# Reading a nanobody interface, swap by swap

Our target is dephospho-CoA kinase from Bacteroidota: MILKIGLTGGIGSGKSTVAKVFETLGIPVYYADDVAKRIMNENELLRTKITEHFGEESYTDEQLNRAHIAAQVFNNKTKLDLLNSLVHPVTIADAEDWMHRQTTSYAVKEAALIFEANAHKQLDYVIGVTAPFDLRLKRVMDRDKISPEQVQAKRSRSTFQL

Our starting nanobody, numbered sequentially like the target, is: QVQLQESGGGLVQAGGSLRLSCAASGSTFSIGIMGWYRQAPGKEREQVAGIDRDGITVYADSVKGRFTISRDNDTVYLQMNSLKPEDTAVYYCAASVTNSIMSWGRYDYWGQGTQVTVSS

Everything we conclude about binding comes from computed structures and outcomes, with nothing measured.

## CDR2 and the CDR3 loop

We begin with I56->T in the binder's CDR2, where isoleucine rests against target R66 and A67. The variant's predicted affinity is essentially maintained, so the starting design stays as our reference, the best design so far. Threonine keeps A67 and lets go of R66, which suggests that this bit of packing is dispensable.

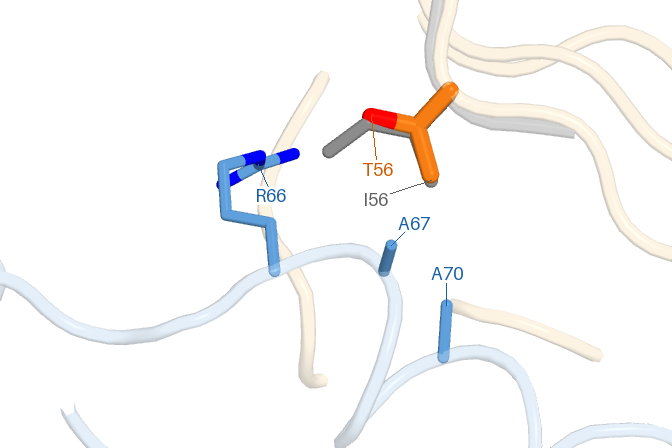
The I56->T swap beside target R66, A67 and A70, with the old side chain gray, the new one orange and target residues blue. Each close-up shows one of several predicted models, with close polar atoms joined by dashes; the discussion ignores those that don't recur across predictions.

Next comes T28->V/I101->K/S103->R. Binder I101 packs against target R66 and I69, while T28 only grazes G12 and A131, and S103 grazes L80 and L113. Predicted binding strength seems far lower than for the reference. No reliable pose emerges. Adding positive charges near hydrophobic residues and the target's R66 could be responsible, but we cannot separate the swaps.

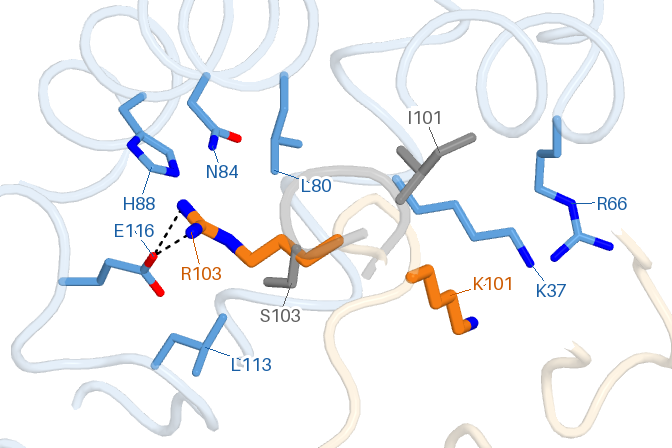
I101->K and S103->R, with target residues including R66, L80 and L113.

Now take N99->I, at a CDR3 asparagine that just brushes target I11 and R66. Modelled binding after the swap is far worse than that of the reference. The model cannot place this binder with confidence. Such light contacts hardly explain it; perhaps the loop needs asparagine's polarity or backbone flexibility to hold its shape.

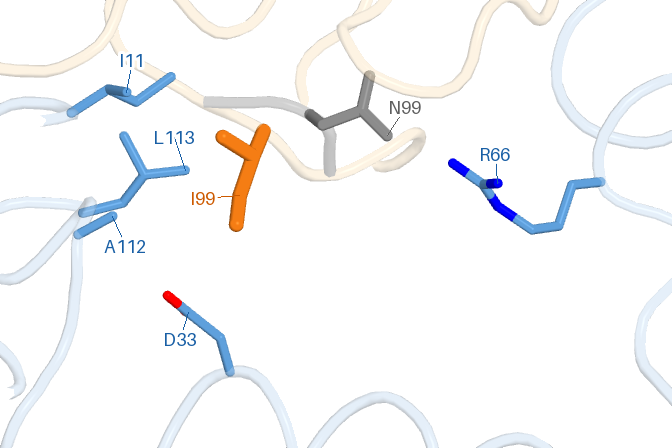
N99->I among target I11, D33, R66, A112 and L113.

Further along CDR3, W104->I replaces a tryptophan lying against A70 and V73 on a target helix. The variant's predicted affinity decreases. The pose shifts, isoleucine meets A70 and F74 but misses V73, and binder Q47 stops packing against target N75. Hydrophobicity alone is apparently insufficient here, and the broad ring may help seat the binder.

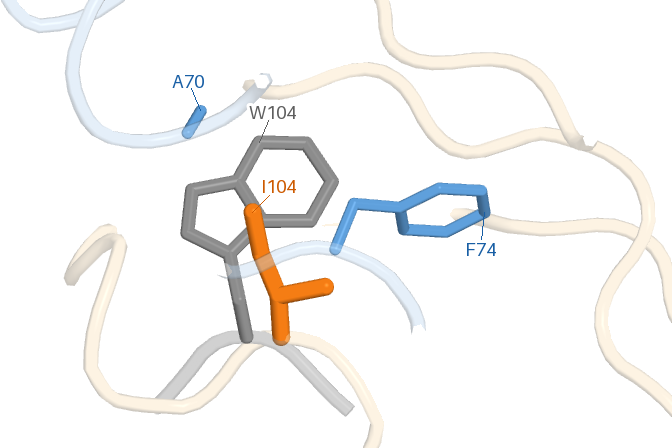
W104->I beside target A70 and F74, with the old binder laid onto the new pose.

## CDR1 and the target's I11 loop

Consider S30->L/D52->L/V58->I. Binder S30 makes a backbone-to-backbone hydrogen bond with target I11, D52 forms a salt bridge with R66, and V58 sits against A70 and F74. Computed binding strength seems far lower than for the reference. There is no trustworthy pose to inspect. Leucine cannot pair with an arginine's charge, so D52->L is a natural suspect, though it is never tested alone.

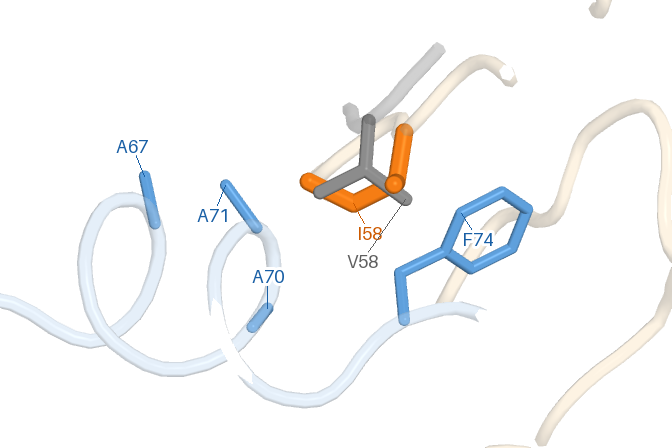
V58->I near target A67, A70, A71 and F74.

In S30->V/G32->F/T98->V, we change that same serine, a glycine that skims target I11, and a threonine resting on target L113. Predicted binding after these swaps is worse than that of the reference. The pose moves, and V30 packs against I11 without the hydrogen bond. V98 keeps L113, while F32 finds no stable partner. The added bulk may unsettle CDR1, but the cause is not isolated.

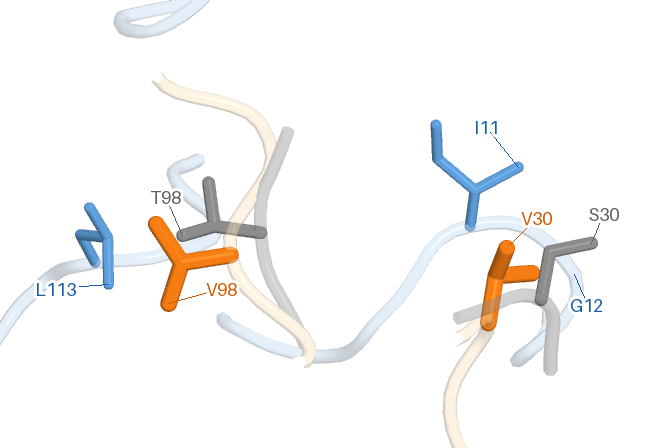
S30->V and T98->V with target I11, G12 and L113.

What about S30->N, changing only the residue whose backbone bonds to target I11? The variant's computed affinity is about maintained, and we keep the reference. Asparagine packs against I11 and the hydrogen bond is gone, so that bond seems replaceable.

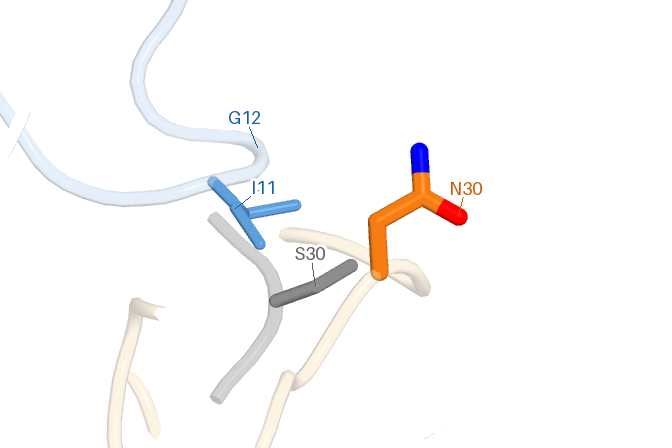
S30->N next to target I11 and G12.

The design S30->N/G50->K/V97->R repeats that swap and adds long, charged side chains. Binder G50 lies at the edge of target F74, and V97 lightly touches G10 and I11. Predicted binding strength seems lower than for the reference. In a shifted pose, K50 leans on F74, R97 scarcely reaches L113, and N30 has no steady contact. Binder Q47 also loses its backbone hydrogen bond to target N75. Since S30->N alone is tolerated, the likelier culprits are the charges placed beside hydrophobic residues.

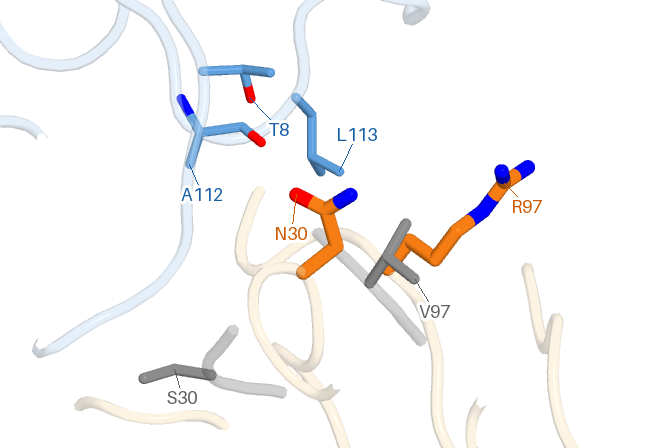
V97->R and S30->N with target T8, A112 and L113, the old binder laid onto the new pose.

## Around L113 and the R66 helix

We turn to D108->H, at a CDR3 aspartate with no steady target contact. Modelled binding after the swap is better than that of the reference, and this design takes over that role. Histidine packs against target L113, binder V97 joins it there, and binder I101 gains target M40. A largely neutral ring probably suits that leucine better than a carboxylate does, particularly with the target's acidic E116 nearby.

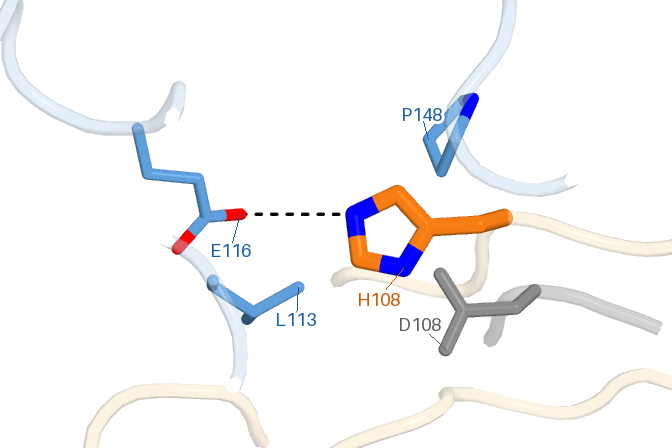
D108->H with target L113, E116 and P148.

On that background comes F29->N/V58->L/I101->V. Binder F29 currently lies against target G10 and S13, V58 against A70 and F74, and I101 against M40, R66, I69 and A70. The variant's predicted affinity increases, so these swaps join H108 in the new reference.

N29 has no lasting contact, L58 extends to A71, and V101 settles against L64, R66 and I69. Elsewhere, binder V2 gains target I11, binder N99 makes a backbone hydrogen bond to R66, and binder M102 loses M40. A closer fit along the helix is plausible, but no single swap can take the credit.

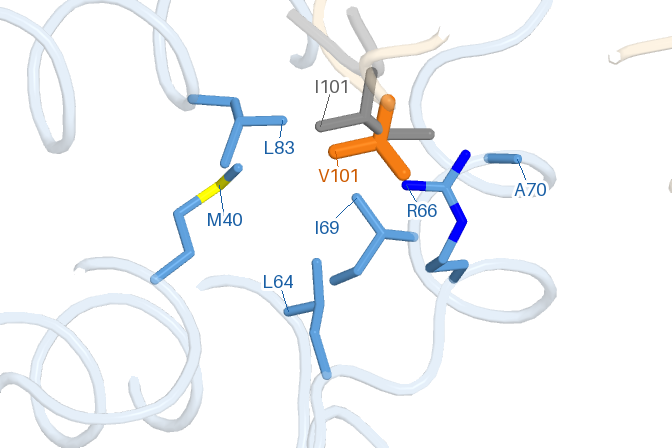
I101->V among target M40, L64, R66, I69, A70 and L83.

## Side-chain size along the helix

With W104->F, we revisit the tryptophan, which now spans target A70, V73 and F74. Computed binding strength seems far lower than for the reference. Phenylalanine keeps A70 and F74 but misses V73, just as isoleucine does. Binder V101 gains A70, while binder V2 loses I11. Both replacements suggest that tryptophan's reach matters, and that a smaller aromatic ring cannot stand in.

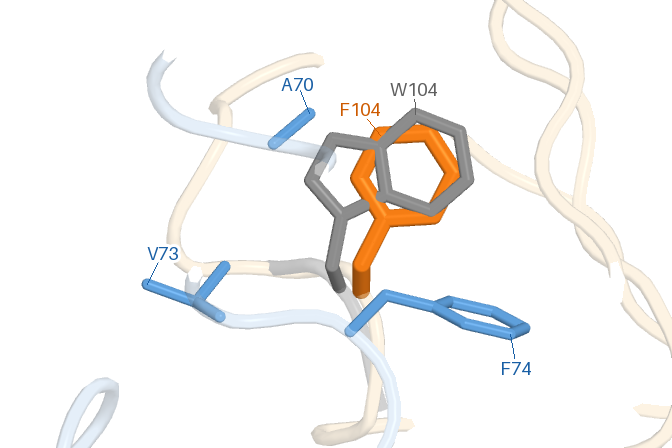
W104->F against target A70, V73 and F74.

Next is L58->F/S96->E/V97->I. Binder L58 covers target A70, A71 and F74, S96 is marginally in contact with I11, and V97 packs against both I11 and L113. Predicted binding after these swaps is far worse than that of the reference. F58 adds A67, E96 only brushes L113, and I97 trades its partners for A112. Losing that packing, or bringing a charge near L113, could outweigh the extra helix contact.

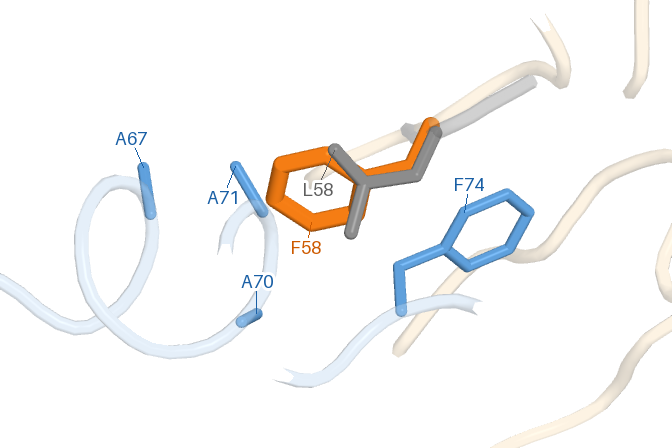
L58->F beside target A67, A70, A71 and F74.

V101->G removes the side chain nestled against target L64, R66 and I69. The variant's predicted affinity decreases sharply. Glycine makes only glancing contact with I69, V73, L80 and L83, and binder R106 loses its packing on target L80. We probably both empty a hydrophobic niche and loosen the loop.

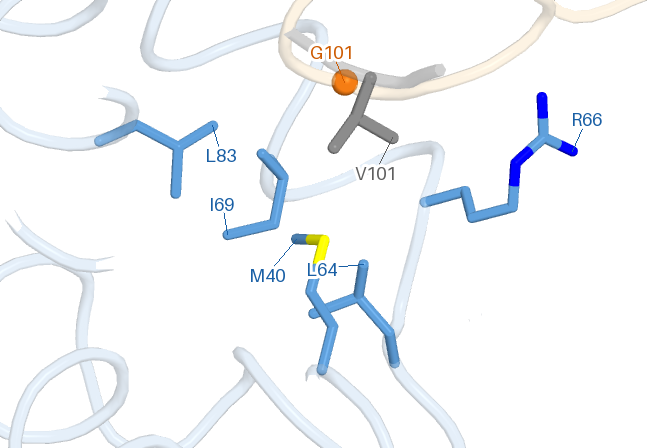
V101->G with target M40, L64, R66, I69 and L83.

Now we see L58->F on its own, replacing the leucine on target A70, A71 and F74. Modelled binding strength seems lower than for the reference. Phenylalanine touches the same residues, and binder S27 even gains target G12, so the contacts do not explain the drop. The rigid ring may simply fit less comfortably. The larger loss with S96->E/V97->I suggests that this pair adds a cost of its own.

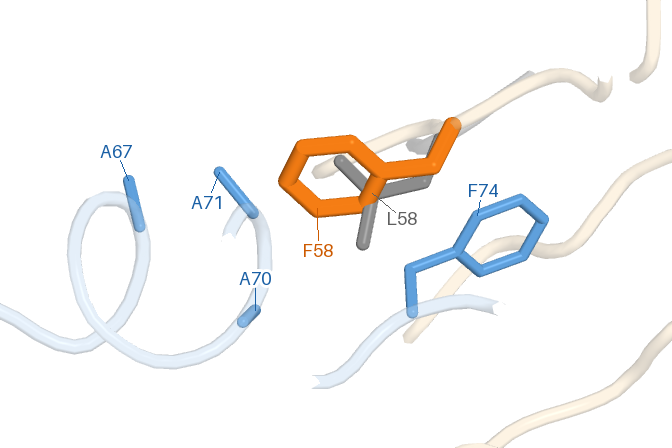
L58->F alone, with target A67, A70, A71 and F74.

## The rim of the interface

In S27->R/Y59->T/R106->P, binder S27 starts out grazing target I11, Y59 grazing F74, and R106 packed against L80. Predicted binding after these swaps is worse than that of the reference. R27 packs against G12, T59 remains peripheral, and P106 hardly reaches L80. Proline may cost both packing and a suitable CDR3 shape, although the other swaps could contribute.

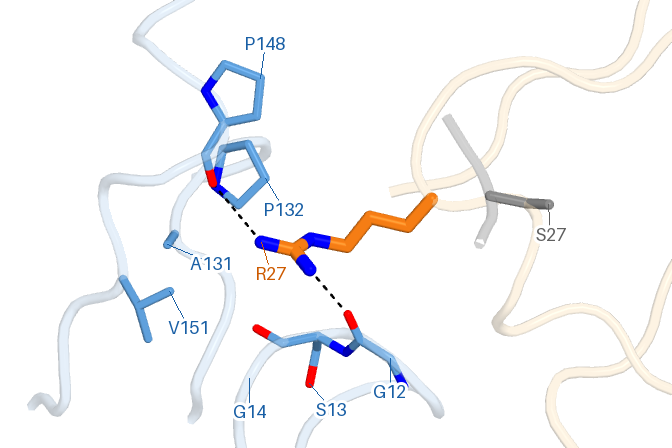
S27->R with target residues including G12, S13, G14 and A131.

## What this target wants

The best design overall carries F29->N/V58->L/I101->V/D108->H. Its predicted binding is far better than that of the starting nanobody, with moderate confidence in the modelled interface.

Its sequence is: QVQLQESGGGLVQAGGSLRLSCAASGSTNSIGIMGWYRQAPGKEREQVAGIDRDGITLYADSVKGRFTISRDNDTVYLQMNSLKPEDTAVYYCAASVTNSVMSWGRYHYWGQGTQVTVSS

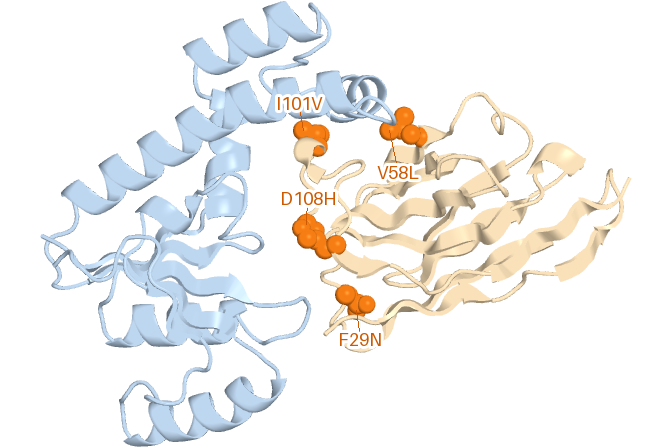
The final complex, with the target pale blue, the binder pale orange and the side chains that differ from the start as orange spheres.

The predictions favor well-fitted hydrophobic side chains along the target's helices: tryptophan at binder 104 over A70, V73 and F74, leucine rather than phenylalanine at 58, and a branched residue such as valine at 101. Binder M102, never varied, covers target L83, N84 and V87. Around target L113, they favor histidine over aspartate at 108, alongside binder V97 and T98, while binder V2, S30, I31, V97 and Y109 gather around target I11.

The favored design also keeps its polar anchors. Binder D52 and D54 form salt bridges with target R66, and backbone hydrogen bonds link binder N99 to R66 and binder Q47 to N75. There seems to be room for threonine at 56 or asparagine at 30.

The predictions argue most directly against shrinking W104, stripping position 101 to glycine, putting phenylalanine at 58 or putting isoleucine at 99. More tentatively, because those swaps come in groups, they discourage removing the charge at 52, putting proline at 106 and adding charged side chains beside the target's hydrophobic patches.